The target is the bacterial DNA-binding protein HU-beta.

Target sequence: MTKTELVDNIAEKTGLTKKDSKQAVDAFLEVITDTLKSEATKDADERDKVQLIGFGSFEVRDRSARTGRNPQTGEELQIPARKVPAFKSGKGLKDAVNGDK

Starting binder: SLREEKVETLNEIYNQTENLIEDVRELMKKVRSKKILKALKALKSFAEMLFDEVEVLIFIPVSASTVERYAERLRFYQRRFDILEDLAQ

Computed backbone of the complex, before any changes:
């Protein structure tokens, strides 16, 4: 499913125009992006998540610098410290994919 | 690009593996069965190995088939976790 197809489906479900549905989807993505960008400037223990109850959460995770080893050549490489965005599915979304028990 | 798509996929495998390790750790706190606990410890160890290996792959050239092999390995561990979680209830 492409972004355009997602917008079309949202317009159909909501009765909004495609234009308004696109603006809503764009704003949704922008708010998540801006929030994670802001949270990335904080220490890990001070960060909030974008929590969508029943669906999942978006967060920033830290990755420590370390020495890794190339499994193909055996050569060592330096893995840099970095920050990454992550999504974790909530129970509601997991249950929906597998059906109710 | 194909390289960027592979890196995106590897980062997703890495994040999902971290989610799995956390889920295994949390279930281990709740489980009383010695047999299930032993299986969870083994699964955690395998997931931790996957976690470290996939991180390296992000920073080196890898084939699409290698990326798919690691994705299949993650899916296998996720299914193993689901079975152990159901048995623990």
């Amino acid at each position: 499913m492409t972004k355009t197809e997602l917008v079309d489906n949202i317009a159909e479900k909501t009765g909004l125009t495609k234009k308004d549905s696109k603006q809503a989807v764009d704003a949704f993505l922008e708010v998540i992006t801006d929030t994670l960008k802001s949270e990335a400037t904080k220490d890990a223990d001070e960060r909030d998540k974008v929590q969508l109850i029943g669906f999942g959460s978006f967060e920033v995770r830290d990755r420590s610098a370390r020495t890794g080893r190339n499994p193909q050549t055996g050569e060592e490489l330096q893995i840099p410290a970095r920050k990454v965005p992550a999504f974790k599915s909530g129970k509601g979304l997991k249950d929906a994919v597998n059906g109710d028990k | 690009s194909l390289r960027e798509e592979k890196v995106e996929t590897l980062n997703e495998i890495y994040n999902q593996t971290e989610n799995l390790i956390e889920d295994v750790r949390e279930l281990m706190k709740k489980v009383r069965s010695k047999k299930i606990l032993k299986a969870l410890k083994a699964l955690k160890s395998f997931a931790e190995m996957l976690f470290d290996e996939v991180e390296v792959l992000i920073f080196i050239p890898v084939s699409a088939s290698t990326v798919e092999r690691y994705a299949e390995r993650l899916r296998f561990y996720q299914r193993r976790f689901d079975i152990l979680e159901d048995l623990a209830q």

All structures and outcomes here are computed rather than measured, with each change judged by how a prediction scores the interface.

Problem: What does Y14E+E22M+E55W do to the starting binder?

Solution: This mutant is predicted to bind more tightly and becomes the incumbent. On the binder's first helix, Glu14 keeps tyrosine's packing against the target's Arg63 and adds salt bridges to Arg63 and Arg82. Met22 rests against target Lys88, replacing a salt bridge. On the second helix, Trp55 gives up bridges to target Arg66 and Arg82 but lies against Arg63, Ser64, Arg66 and Ile79. No one change can claim the credit.

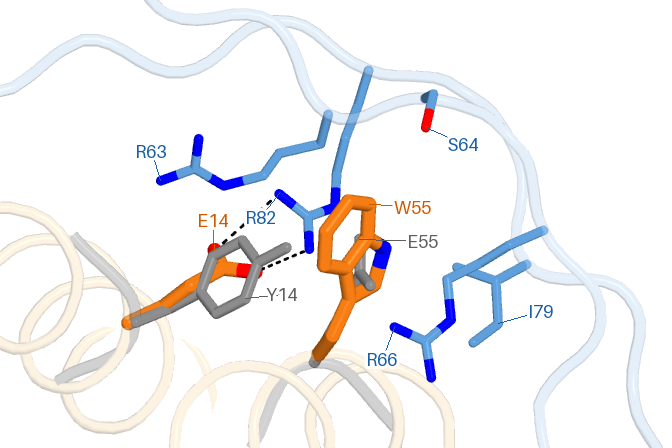
E55W and Y14E near target Arg63, Arg66 and Arg82, with old side chains gray, new ones orange and target residues blue. These views use one predicted model apiece and draw its polar contacts as dashes; the text follows the consensus of the predictions, so the two can differ.

Problem: How does V56M+I58E+T66N compare with the incumbent?

Solution: It is a large predicted loss. On the binder's second helix, position 56 shifts from target Ile79 to Gly68, Arg69 and Leu77, while Glu58 gains a salt bridge to Arg82. Position 66 makes no steady contact either way. The binder's Leu57 and Phe59 lose their packing on target Pro71 and Arg82, respectively, so the longer methionine may disturb the fit.

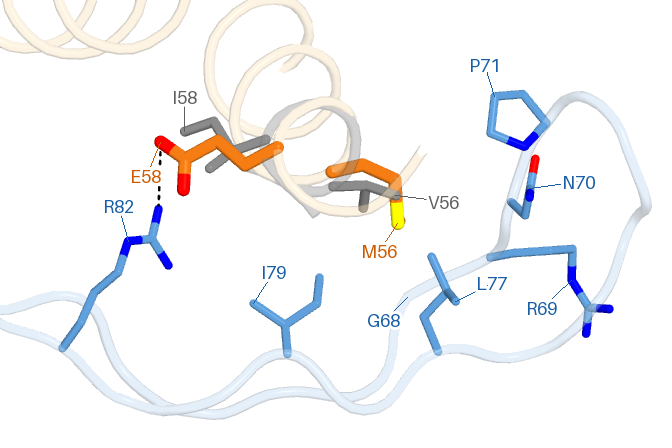
V56M and I58E with target Gly68, Arg69, Leu77, Ile79 and Arg82.

Problem: What happens with E18L+I58V?

Solution: The mutant is predicted to bind much more weakly. Glu18, on the binder's first helix, forms salt bridges with the target's Arg61 and Arg63, whereas uncharged leucine only leans on Arg61. Position 58 just grazes target Arg82 before and after, making the lost bridges the likelier cause.

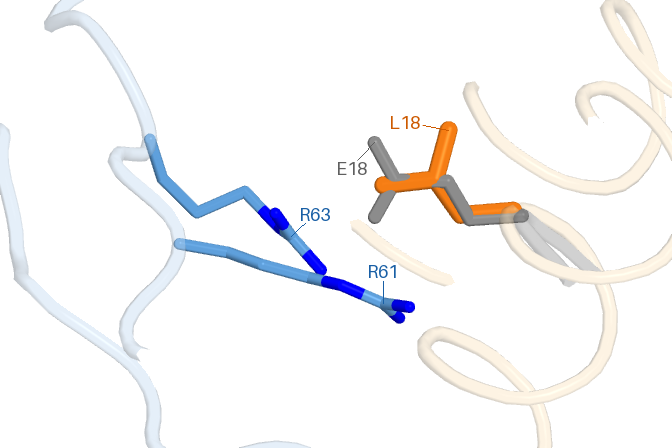
E18L beside target Arg61 and Arg63.

Problem: Where does F59Y+V62S stand?

Solution: It is inferior by the score. Phe59, on the binder's second helix, nestles against the target's Ile79, Pro80 and Arg82. Tyrosine keeps the first two contacts but hydrogen-bonds to Arg82 instead, and binder Leu57 leaves target Pro71. Loop position 62 only brushes target Gln72 in either form. The added hydrogen bond may not repay the lost packing.

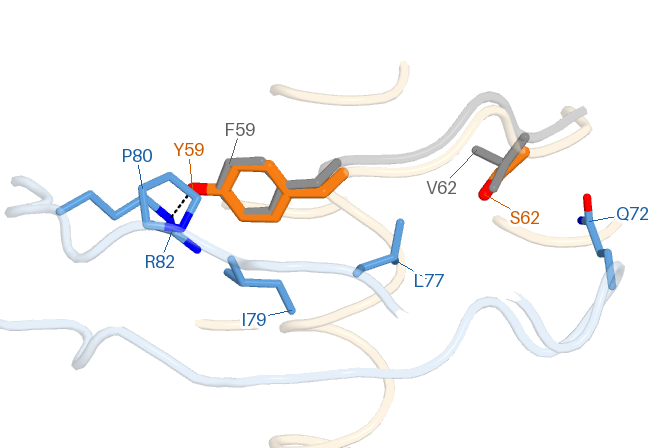
F59Y and V62S with target Gln72, Ile79, Pro80 and Arg82.

Problem: What follows from N15D+E18R+W55F?

Solution: A large predicted loss follows. The complex cannot be modelled with confidence, so the new contacts are unknown. In the incumbent, Asn15 hydrogen-bonds to target Arg61, Arg63 and the Pro85 backbone, Glu18 pairs with both arginines, and Trp55 packs broadly. Reversing the charge at binder position 18 plausibly causes repulsion.

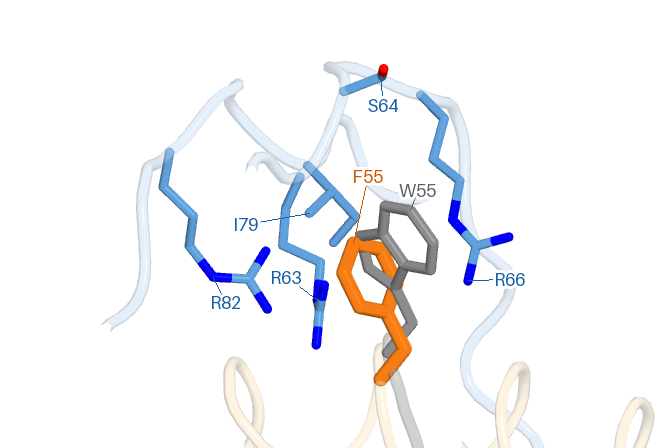
W55F with target Arg63, Ser64, Arg66 and Ile79.

Problem: How does E14D+F59T fare?

Solution: It is far inferior by the score. The binder's shorter Asp14 still bridges to target Arg63 but no longer to Arg82. Thr59 merely skims target Leu77 and Ile79, forfeiting the ring's packing. Both changes shorten a contacting side chain, and either could be responsible.

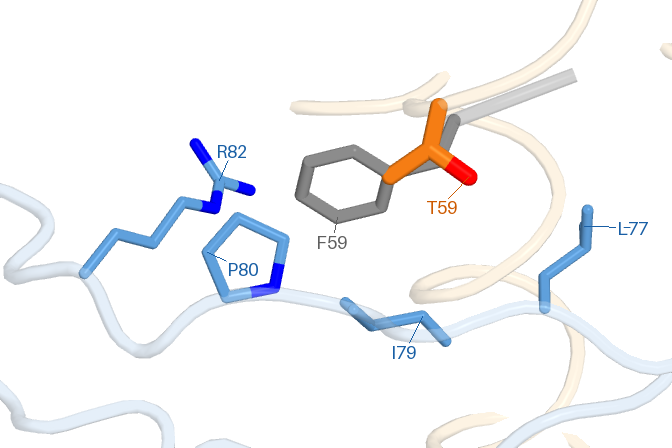
F59T near target Leu77, Ile79, Pro80 and Arg82.

Problem: What is the effect of N11E+W55E?

Solution: This is a predicted gain, and both changes enter the incumbent. Binder position 55 returns to glutamate, trading tryptophan's broad packing for salt bridges to target Arg66 and Arg82 while still touching Ile79. On the first helix, Asn11 hardly reaches Arg82 and Glu11 has no steady partner, though extra negative charge may suit this basic surface. The result hints that tryptophan did not drive the earlier gain.

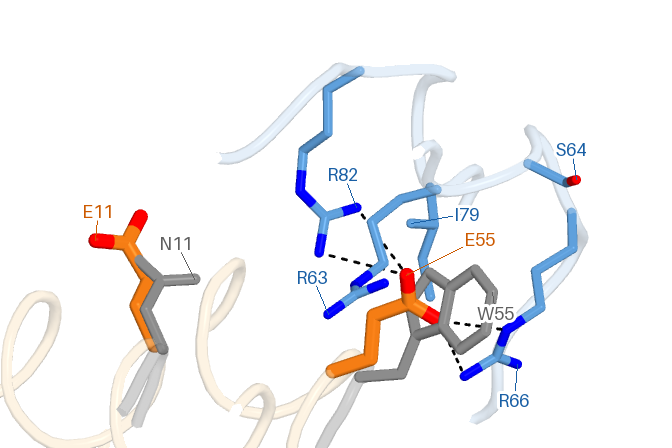
W55E and N11E with target Arg63, Arg66, Ile79 and Arg82.

Problem: What comes of N19S+I58L+F59A?

Solution: Predicted binding is much weaker. Asn19, on the binder's first helix, hydrogen-bonds to the target's Arg61 and Phe87 backbone and rests on Lys88; serine keeps only the Arg61 bond. Ala59 loses the ring's contacts, and position 58 stays marginal. Two separate parts of the interface thin out together, so the blame cannot be divided.

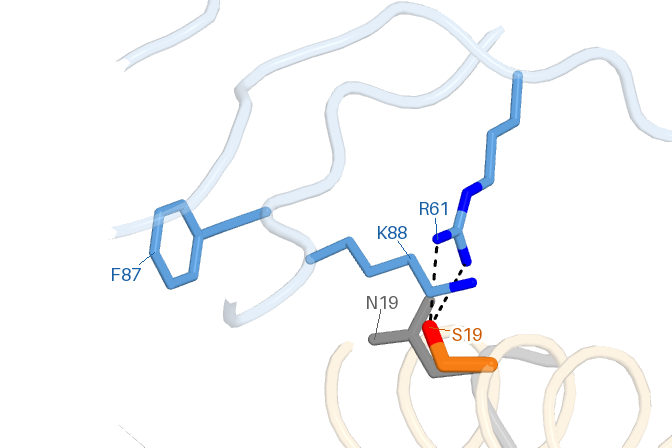
N19S with target Arg61, Phe87 and Lys88.

Problem: How does Q16S+F59Q measure up?

Solution: The mutant is predicted to bind more weakly. On the binder's first helix, Ser16 loses only a faint touch on target Phe87. Gln59 settles against target Leu77 instead of Ile79, Pro80 and Arg82. That probably matters more, since a flexible polar chain is a poor substitute for a flat hydrophobic ring.

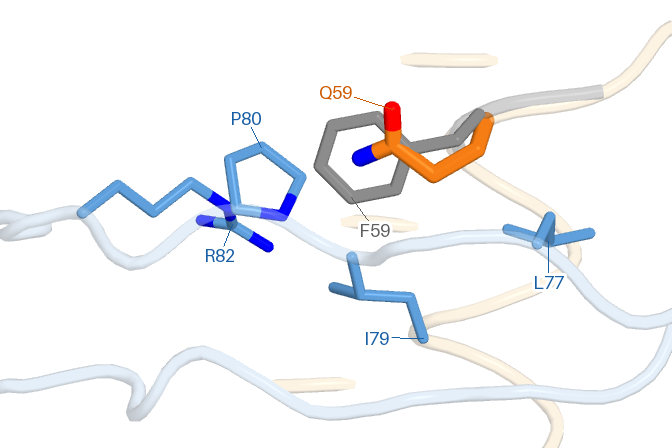
F59Q with target Leu77, Ile79, Pro80 and Arg82.

Problem: What does N19T+E55R do?

Solution: It brings a large predicted loss. The binder's Arg55 hydrogen-bonds to the backbone of target Ser64, but puts positive charge near Arg63, Arg66 and Arg82, where glutamate made two salt bridges. Thr19 keeps target Arg61 and Lys88 but drops the bond to Phe87. Repulsion and the missing hydrogen bond may both contribute.

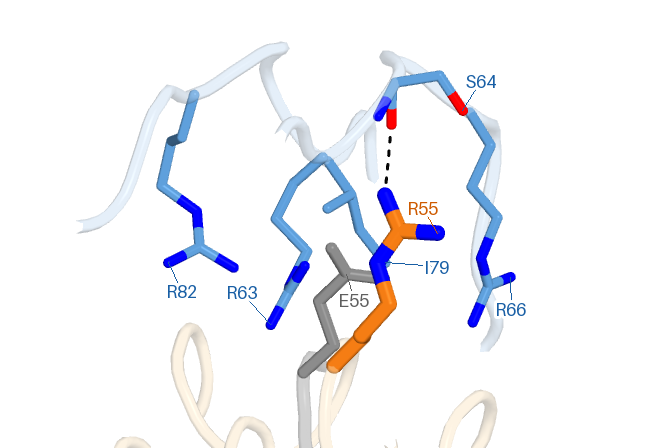
E55R with target Arg63, Ser64, Arg66 and Arg82.

Problem: How does N15V+Y77L perform?

Solution: It is superior by the score and becomes the incumbent. Val15, on the binder's first helix, sheds asparagine's hydrogen bonds and simply sits against the target's Ala86. Binder position 77, on the third helix, makes no steady contact in either form, while binder Val56 gains packing on the target's own Leu77. A compact nonpolar group may suit Ala86, but the contacts do not clearly explain the gain.

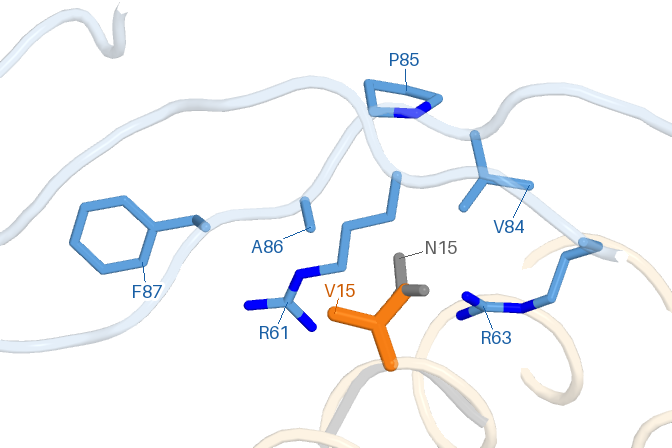
N15V with target Arg61, Arg63, Pro85 and Ala86.

Problem: What results from E18Y+D23E+F59L?

Solution: The mutant is predicted to bind far more weakly. The binder's Tyr18 lies against target Arg61 and Arg63 but cannot form salt bridges. Further along that helix, Glu23 keeps aspartate's bridge to target Lys94 and loses the one to Lys88. Leu59 holds only target Ile79, suggesting that hydrophobicity alone does not replace the ring.

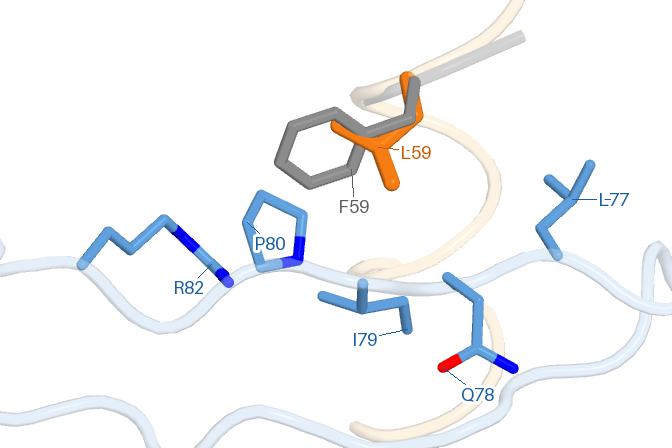
F59L beside target Ile79, Pro80 and Arg82.

Problem: Where does E18R+N19Q land?

Solution: It lands far below the incumbent by the score. The binder's Arg18 replaces two salt bridges with a like charge beside target Arg63. Gln19 still bonds to target Arg61 but loses Phe87 and Lys88. Asparagine's reach seems to matter, as serine, threonine and glutamine all miss the Phe87 backbone.

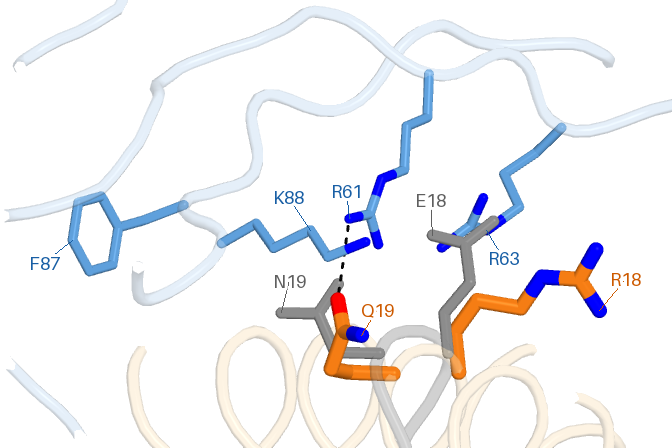
N19Q and E18R with target Arg61, Arg63, Phe87 and Lys88.

Problem: What difference does F51H+E53V make?

Solution: Predicted binding is essentially unchanged, and the incumbent stays. On the binder's second helix, Phe51 rests on target Arg63 and Glu53 on Pro71, whereas their replacements scarcely reach those partners. These two contacts appear to contribute little.

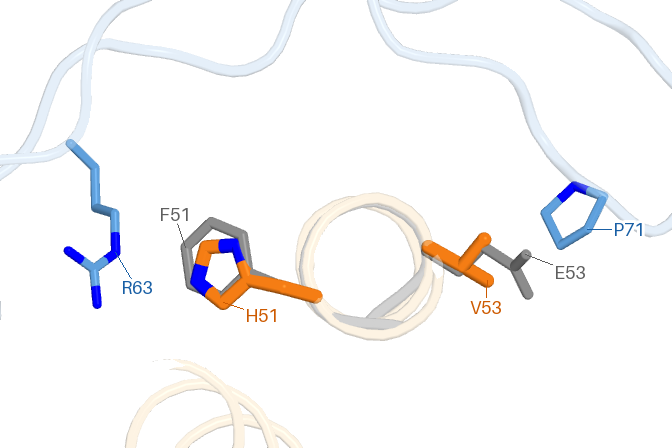
F51H and E53V with target Arg63 and Pro71.

Problem: How does V15E+F59D turn out?

Solution: It is a large predicted loss. The binder's Glu15 keeps target Ala86 and adds packing and a backbone hydrogen bond with Phe87, but Asp59 makes no steady contact. Even on this basic target, an acid seems unsuited to the nonpolar patch at Ile79 and Pro80.

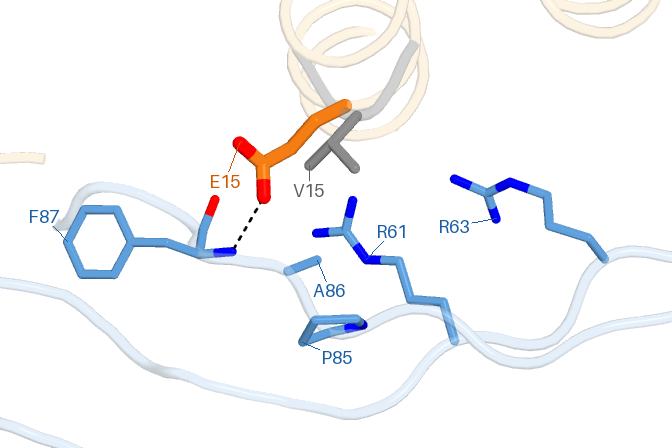
V15E with target Pro85, Ala86 and Phe87.

Problem: What happens with V15Q+I60M?

Solution: This mutant is far inferior by the score. The binder's Gln15 retains target Ala86 and adds hydrogen bonds to the backbone of Pro85 and Phe87. Loop residue Met60 touches target Asn70 as isoleucine does, and binder Glu55 loses its packing on Arg82. The contacts do not explain so large a drop.

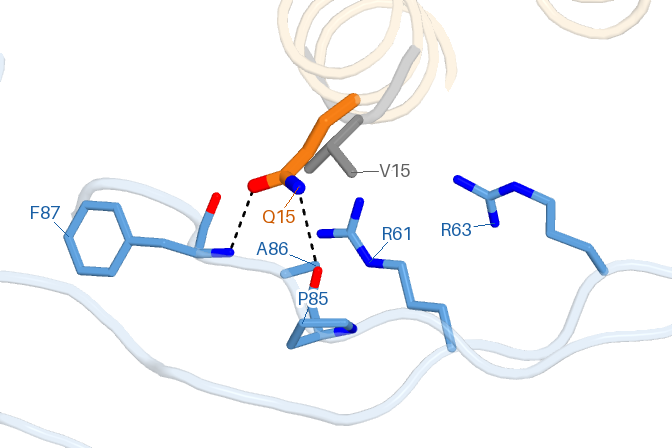
V15Q with target Pro85, Ala86 and Phe87.

Problem: What is the outcome of V15P+M22G+F51S?

Solution: Binding is predicted to be much weaker. The binder's Pro15 still touches target Ala86 and gains a backbone hydrogen bond to Arg61, but Gly22 loses Lys88 and Ser51 loses Arg63. Proline and glycine both tend to destabilize helices, so the binder's first helix may suffer too.

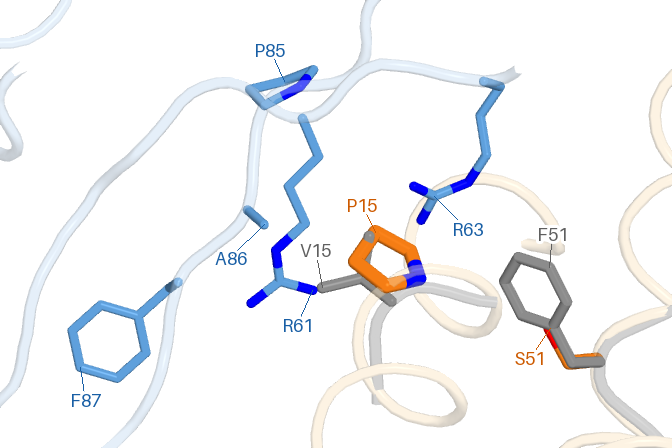
V15P and F51S with target Arg61, Arg63 and Ala86.

The best design overall carries N11E+Y14E+N15V+E22M+Y77L. It has a confidently modelled interface and is predicted to bind much more tightly than the starting binder.

Final binder: SLREEKVETLEEIEVQTENLIMDVRELMKKVRSKKILKALKALKSFAEMLFDEVEVLIFIPVSASTVERYAERLRFLQRRFDILEDLAQ

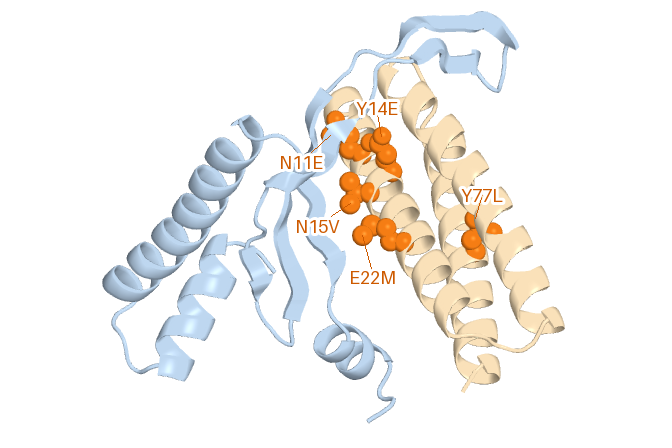
The final complex, with the target pale blue, the binder pale orange and side chains that differ from the start as orange spheres.

What does this target want? Since every mutant combines changes, each lesson is an inference. The predictions favor acids facing the target's arginines: binder Glu14 at Arg63 and Arg82, Glu18 at Arg61 and Arg63, and Glu55 at Arg66 and Arg82, although tryptophan at 55 also appears in a predicted gain. Binder Asp23 similarly pairs with target Lys88 and Lys94.

They also favor a close fit. The binder's Phe59 covers target Ile79, Pro80 and Arg82, and its Asn19 reaches both Arg61 and the Phe87 backbone; every mutant replacing either is a predicted loss. Compact valines at binder positions 15 and 56 sit against target Ala86 and the Leu77–Ile79 patch, while binder Met22, Leu57 and Ile60 rest on target Lys88, Pro71 and Asn70. Binder positions 51 and 53 look more forgiving.

The predictions disfavor arginine at binder positions 18 and 55, losing the acid at 18, small or polar residues at 59, and helix breakers in the first helix. Extra hydrogen bonds or salt bridges alone are no assurance of a predicted gain.